# Nanobody variants against a Zixibacteria protein-tyrosine-phosphatase

The target is a protein-tyrosine-phosphatase from a candidate division Zixibacteria bacterium.

Target sequence: MAEDQNNLFRVLFVCTGNTCRSPMAHGILRKMAAEEGLDFMDVESAGIGTYNGYPPSGYAVQTALRDDVDISDVHSTQLTPELMKEADIVIAMAKNHYDRMRSLYPENFHKVYMLKAFPDQNGDDSLSVADPIGLDAKFYERTYAEIKWELERIWPDIKKRYQNKLGKQI

Starting nanobody, numbered sequentially along the chain: QVQLVESGGGLVRPGGSLRLSCAASGSIAIFNILGWYRQAPGKQRELVARISKRGNTEYADSVKGRFTISRDNAKNAVYLQMNSLKPEDTAVYYCNAYSLGPRRGNYWGQGTQVTVSS

Backbone model:
């Protein structure tokens, strides 16, 4: 089967539709990596209940853009076995995503975490990022701020894992 | 669809130099990472050098100080300058172009043979 021959550090964010929460997380981490010159970090996002090609929610795009984060290129992607296999870290936005991946991808579940639990592998629903779909712009702003705060919290660990993987091959 | 074509391989004596070129059929400006890999007989393909969109480079330890990767977006080309060649540099060299998510793309050339022998 195809091995990842490109020697990248891959982070995969997963929510349901891949139009709200995981695109915002995707854009934030991509910007953080670019700002620190981690050019071999491959950030991706996917949905457990979506089709390929939907644009991000308008409120998600607007909210991220206020923070100078452009997610307009993040089109929805179905979660696949290949994405799960290639990822170094898989981050579920909520418990239902975490549990679904445990059921569907048991061989790769050891690298699955909830955002608010990382680096602990904990499936507690109190650690879910609430779904903003169908709610107003202020809810999207709060959701974005929560995601950004958690990504900043975990960033040192992410960088350490990046350097551990890539330092051996360069 | 982007096609990559390597050229510049050949036979060279130890201590010699070669410059590999990789021509792309489309714009290379869209790719986040461009690179050269090599595969010697009976061995796994290994990274030789890569260059990011902003110009950051990484090299395998075995080639540091001897090889230089560069890109020319206007010519849609990637180059590998190989100096002080050694017999252990003998391999097929492959050009690679990679675009990071969300629209991941991974393109490989057909390879060009480099042989370092007296």
């Amino acid at each position: 089967m195809a091995e990842d021959q490109n020697n990248l550090f891959r982070v995969l964010f997963v929510c349901t539709g891949n139009t709200c929460r995981s695109p915002m997380a995707h854009g934030i981490l991509r910007k953080m990596a670019a700002e620190e010159g981690l050019d071999f970090m491959d950030v991706e996002s996917a949905g457990i209940g979506t089709y390929n090609g939907y644009p991000p929610s308008g409120y998600a795009v607007q909210t991220a853009l206020r923070d100078d984060v452009d997610i307009s290129d993040v089109h929805s992607t179905q979660l696949t076995p290949e994405l799960m296999k290639e990822a170094d870290i898989v981050i579920a936005m909520a418990k239902n995503h975490y549990d679904r991946m445990r059921s569907l991808y048991p061989e790769n579940f050891h690298k699955v975490y909830m955002l608010k639990a990382f680096p602990d592998q904990n499936g507690d629903d109190s650690l879910s990022v609430a779904d903003p779909i169908g709610l107003d712009a202020k809810f999207y702003e709060r959701t974005y701020a929560e995601i950004k705060w958690e990504l900043e919290r975990i960033w040192p660990d992410i960088k350490k894992r990046y350097q551990n993987k890539l330092g051996k091959q360069i | 669809q982007v096609q990559l074509v390597e050229s510049g391989g050949g036979l060279v004596r130890p201590g010699g130099s070669l410059r590999l070129s990789c021509a792309a059929s489309g714009s290379i400006a869209i790719f986040n990472i461009l690179g050269w890999y090599r595969q010697a007989p009976g061995k796994q393909r290994e990274l030789v050098a890569r260059i990011s969109k902003r110009g950051n480079t990484e090299y395998a330890d075995s080639v540091k100080g001897r090889f230089t990767i560069s890109r020319d977006n206007a010519k849609n080309a990637v180059y590998l300058q190989m100096n002080s060649l050694k017999p252990e540099d003998t391999a097929v060299y492959y050009c690679n172009a990679y675009s990071l998510g969300p629209r991941r793309g991974n393109y490989w050339g057909q390879g060009t043979q480099v042989t370092v022998s007296s």

All structures and binding changes described here are computational predictions rather than experimental observations.

## 1. Y59D

Replacing binder Y59 with aspartate leaves predicted binding essentially unchanged. Both side chains at this CDR2 position only graze target I170, so there is probably little interaction to lose. The starting nanobody remains the working design.

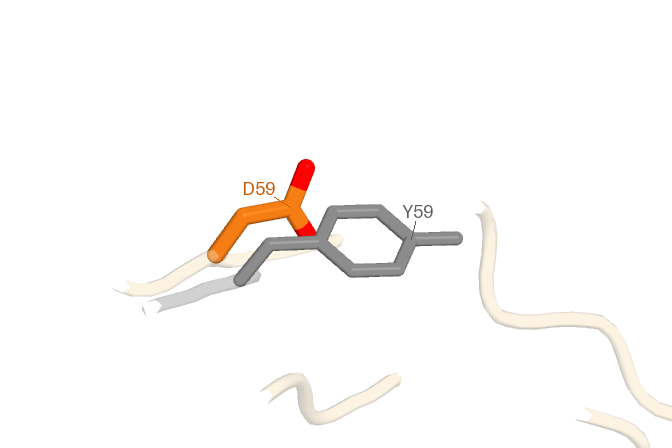
Y59D, with the old side chain in gray and the new in orange; target residues, blue in other close-ups, are too distant to be drawn. The close-ups each come from a single predicted structure, whose polar contacts are dashed; the discussion ignores those that don't recur across predictions.

## 2. Y98F

Y98F, in CDR3, causes a large predicted loss. The tyrosine rests against target N6 and L8 and hydrogen-bonds to target R10 and D42. Phenylalanine keeps the ring but lacks the hydroxyl, which suggests that these bonds matter, although the variant cannot be placed reliably on the target.

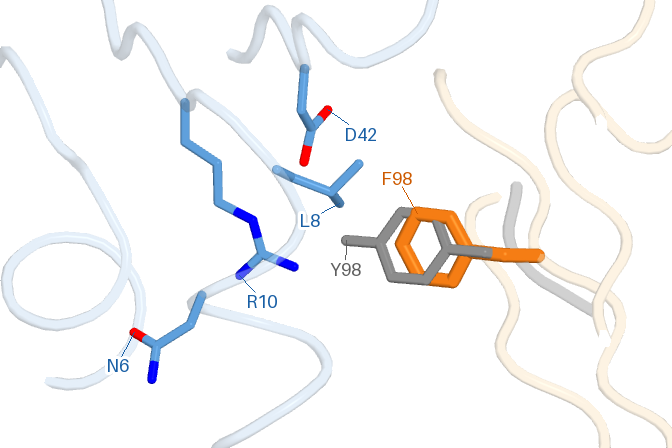
Y98F beside target N6, L8, R10 and D42.

## 3. R50E

A large predicted loss follows the CDR2 charge reversal R50E. Arginine hydrogen-bonds to the backbone of target N6 and N7 and lies against target F40. The variant's binding geometry is uncertain, but glutamate is shorter and cannot donate to backbone carbonyls, a plausible cause of the loss.

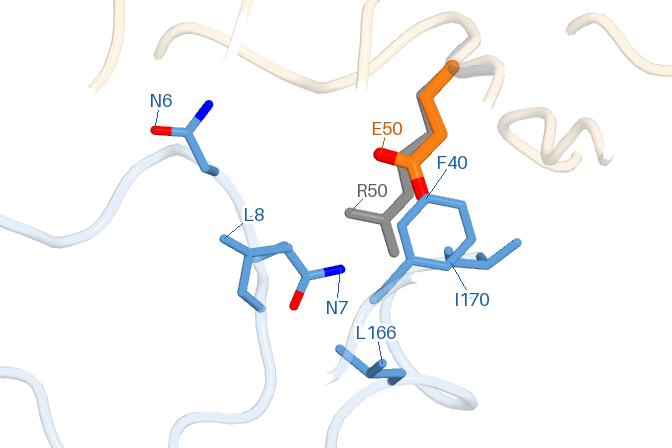
R50E overlaid on the earlier design's pose, with target N6, N7, L8 and F40.

## 4. N106R

The CDR3 replacement N106R gives a large predicted loss. Asparagine hydrogen-bonds to target N6, and the much longer arginine may be unable to reproduce that geometry. No dependable complex emerges to test this explanation.

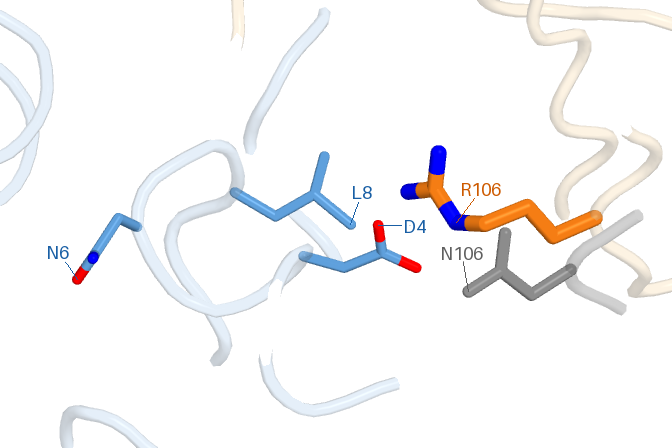
N106R near target D4, N6 and L8.

## 5. Y59F

Y59F brings no appreciable predicted change. The glancing contact with target I170 disappears, as does the packing of binder E58 against that residue. Together with Y59D, this suggests that binder position 59 contributes little, and the working design keeps its tyrosine.

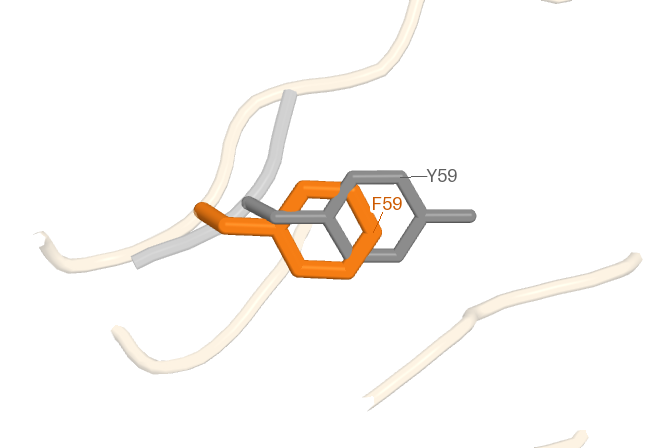
Y59F, with no target residue near enough to be shown.

## 6. R50Y

R50Y results in a large predicted loss. An aromatic ring might in principle pack against target F40, but it is unlikely to replace arginine's bonds to the backbone of target N6 and N7. The new contacts are unresolved. Since neutral and acidic replacements both fare poorly, removal of the arginine is the simplest shared explanation.

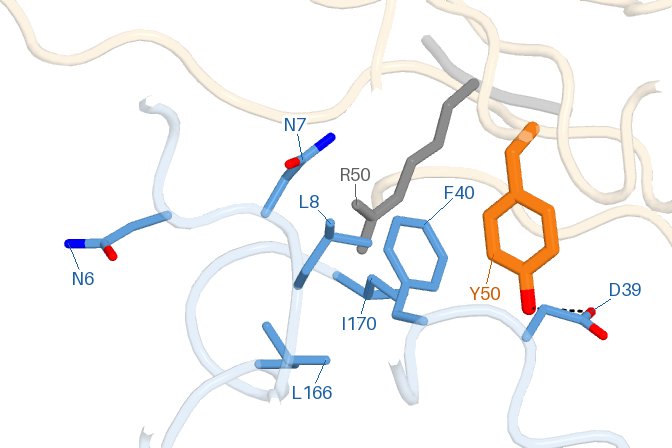
R50Y with target N6, N7, D39 and F40.

## 7. P102N

P102N, in CDR3, produces a large predicted gain. Proline sits against target H26, D73 and V74, whereas asparagine hydrogen-bonds to the backbone of target S45 and H75 and to the side chains of target S45 and T77. Binder R104 also acquires a salt bridge with target E44.

An amide can both donate and accept hydrogen bonds, so it probably suits this polar patch better than the proline ring does. This variant becomes the working design.

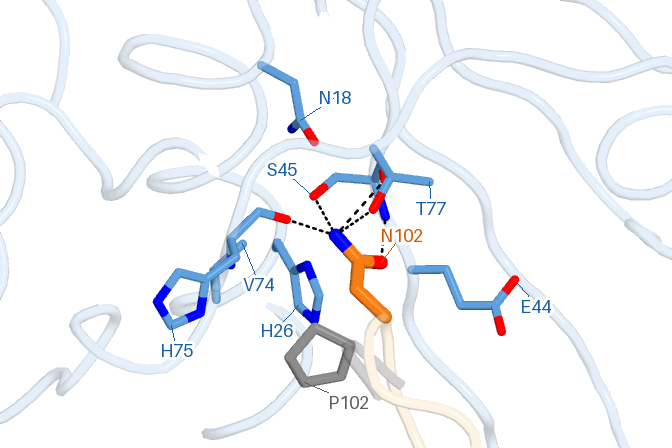
P102N among target H26, E44, S45, V74, H75 and T77.

## 8. G101L

Adding G101L to the working design leads to a large predicted loss. The backbone of this CDR3 glycine hydrogen-bonds to target D42, while leucine only brushes target D73. The binder shifts, and its N102 loses bonds to target S45 and T77.

New packing of binder Y98 against target D42, and of binder R103 against target E44 and L83, does not compensate. The loop's original arrangement may leave no room for a side chain here.

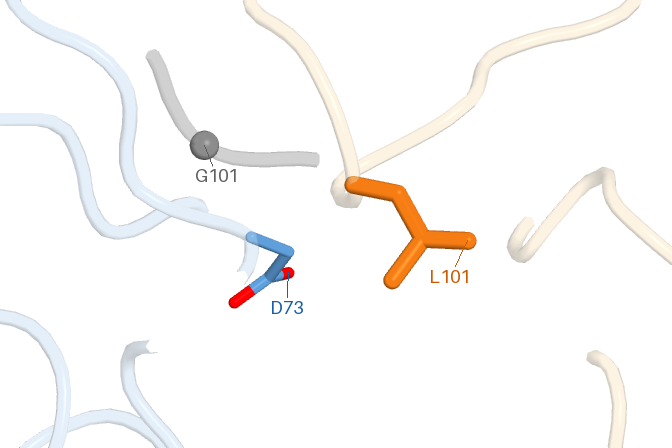
G101L near target D73, with the old binder overlaid on the new pose.

## 9. G101E

With G101E, the predicted loss is large. The backbone bond to target D42 gives way to marginal contact with target D73, and binder N102 loses its bonds to target S45 and H75. A charged residue thus does much the same damage as a hydrophobic one, pointing to a need for glycine's small size or backbone freedom.

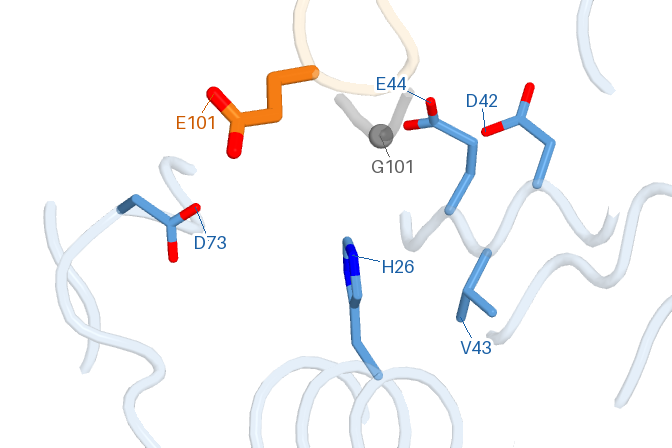
G101E beside target D42, V43, E44 and D73.

## 10. N106Q

N106Q incurs a large predicted loss. Glutamine retains the amide but adds a methylene, and the bond to target N6 is lost with no stable contact in its place. Binder N96 and Y98 also lose their hold on target N6, and binder N102 loses its bond to the target S45 backbone. As with arginine, extra length appears to be poorly accommodated.

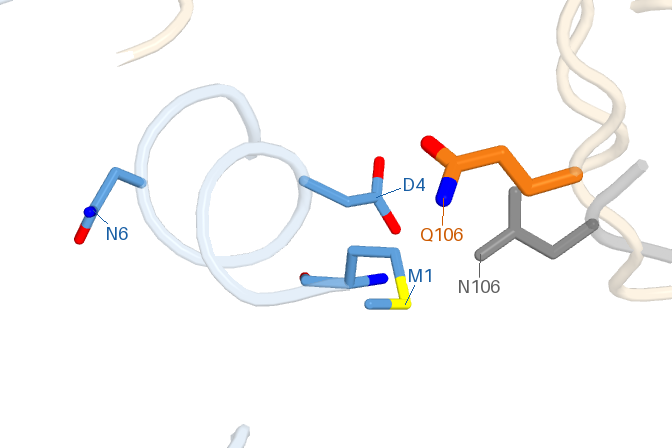
N106Q with target M1, D4 and N6.

## 11. S52R

In CDR2, S52R yields a large predicted loss. Serine hydrogen-bonds to target D39 and fits against target D39 and F40. Although arginine could pair with an aspartate, it may be too bulky for this close approach. The variant has no well-defined placement, so crowding remains an inference.

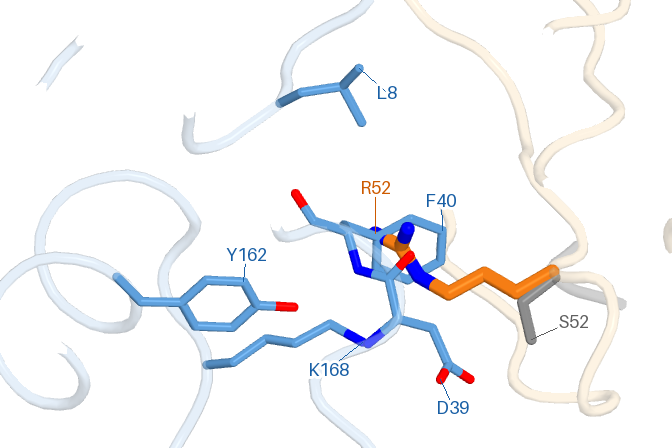
S52R overlaid on the earlier design's pose, with target L8, D39, F40 and Y162.

## 12. Y98F

Y98F, now in the P102N background, again shows a large predicted loss. Phenylalanine still meets target L8 but lacks the packing against target N6 and the bonds to target R10 and D42. Binder N102 also loses its bonds to target S45, and binder S52 its contact with target F40. The hydroxyl may therefore help to position the wider interface.

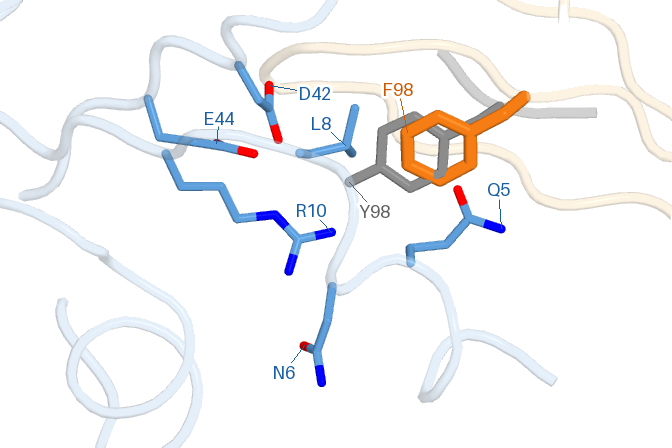
Y98F among target N6, L8, R10, D42 and E44.

## 13. N102Y

A predicted loss accompanies N102Y. Tyrosine leans on target H75 but makes none of asparagine's hydrogen bonds to target S45, H75 and T77. Elsewhere, binder Y37 gains packing against target Q5, and binder R50 loses packing against target N7. As with proline, packing alone seems less suited to this site than hydrogen bonding.

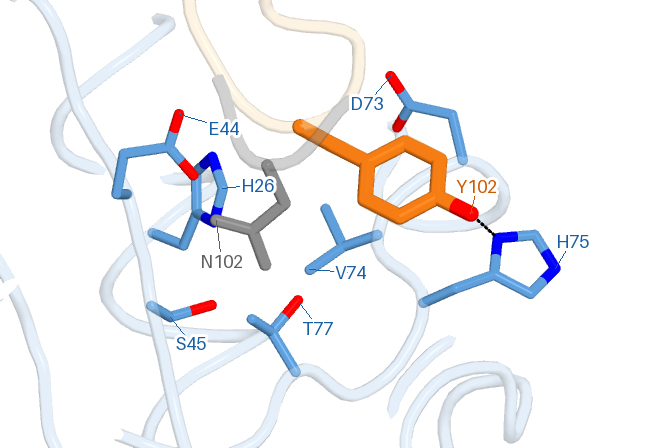
N102Y near target H26, S45, H75 and T77.

## 14. L100K

The CDR3 replacement L100K gives a predicted gain. Leucine contacts target L8 and D42. Lysine stays against D42 and adds hydrogen bonds to the backbone of target D39 and M41. Binder I33 now packs against target L8, while binder R50 loses packing against target N7.

Lysine's aliphatic stem probably preserves some of leucine's contact as its amine reaches backbone carbonyls; no lysine salt bridge is modelled. The working design becomes L100K/P102N.

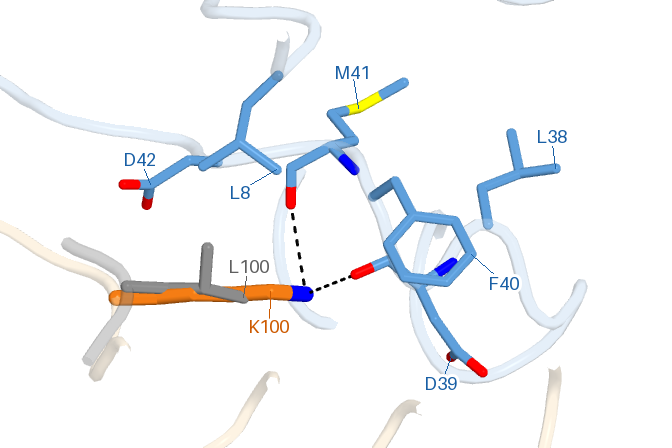
L100K with target L8, D39, M41 and D42.

## 15. Y98W

Y98W causes a large predicted loss. Tryptophan lies against target N6, L8 and D42 but forfeits tyrosine's hydrogen bonds to target R10 and D42. Bonds from binder N96 to target N6 and from binder K100 to the target D39 backbone also disappear.

Binder K100 gains a salt bridge with target D42, and binder N56 a bond to the target G37 backbone, without offsetting the loss. As with phenylalanine, an aromatic ring without the hydroxyl appears insufficient.

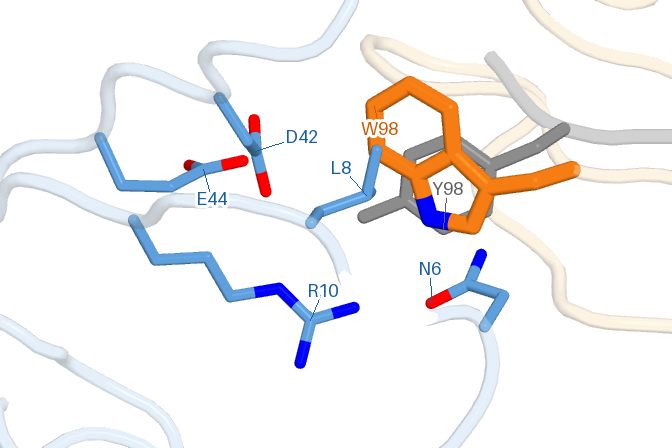
Y98W beside target N6, L8, R10 and D42.

## 16. R103N

Predicted binding is about the same with R103N, in CDR3. Arginine rests against target H75, whereas asparagine only skims target D73 and H75. Neither that packing nor the positive charge seems essential, and the replacement is not carried forward.

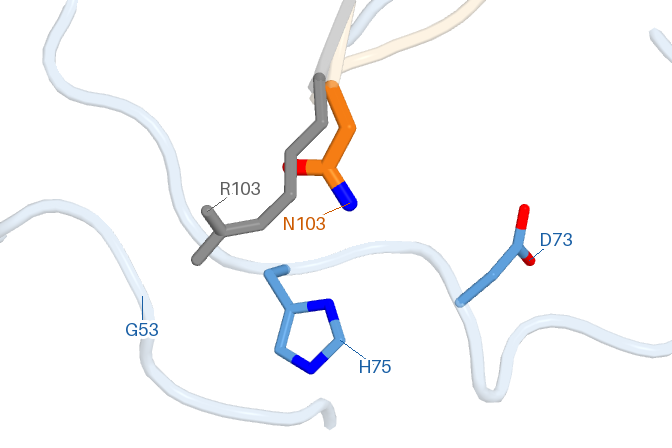
R103N near target G53, D73 and H75.

## 17. G101D

G101D brings a large predicted loss. No reliable complex is obtained, so the fate of the backbone bond to target D42 is unknown. Nearby target acids might repel aspartate, but the loss with neutral leucine suggests that giving up glycine is the common problem.

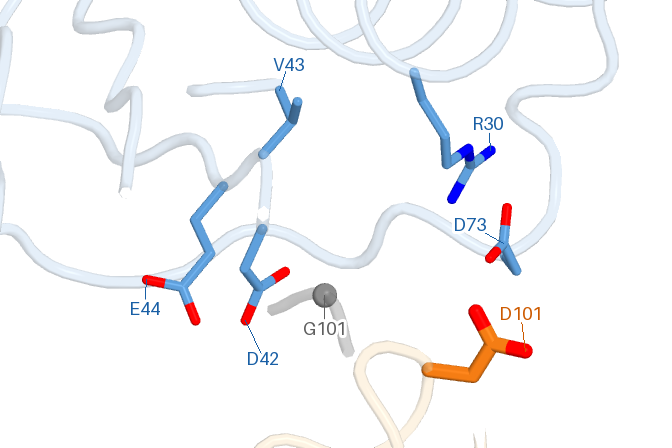
G101D overlaid on the earlier design's pose, with target R30, D42, E44 and D73.

## Final design and target preferences

The best design is L100K/P102N, which has a confidently modelled interface and a large predicted gain over the starting nanobody.

Final sequence: QVQLVESGGGLVRPGGSLRLSCAASGSIAIFNILGWYRQAPGKQRELVARISKRGNTEYADSVKGRFTISRDNAKNAVYLQMNSLKPEDTAVYYCNAYSKGNRRGNYWGQGTQVTVSS

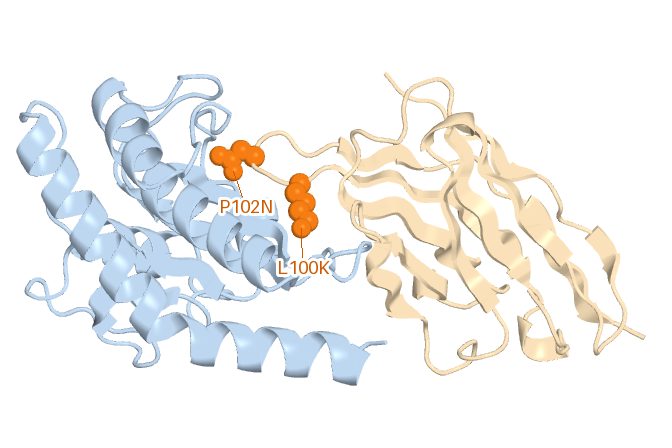
The final complex, with the target in pale blue, the binder in pale orange and the L100K/P102N side chains as orange spheres.

The predictions favor a CDR3 that hydrogen-bonds to the target's exposed backbone. Lysine at binder position 100 reaches target D39 and M41, and asparagine at 102 engages target S45 and H75. Between them, glycine at 101 bonds to target D42 and is preferred to every replacement tried.

They also favor keeping the binder's existing polar anchors: Y98 for target R10 and D42, R50 for the backbone of target N6 and N7, the small S52 for target D39, and the short amide of N106 for target N6. Binder positions 59 and 103 tolerate the replacements tried. Salt bridges from binder R54 to target D39, and from binder R104 to target E44 and E86, are modelled, but no variant isolates their contribution.

The changes to avoid, by these predictions, are a side chain at binder position 101, longer residues at 52 or 106, removal of the arginine at 50, and trading hydrogen bonds for aromatic packing at 98 or 102.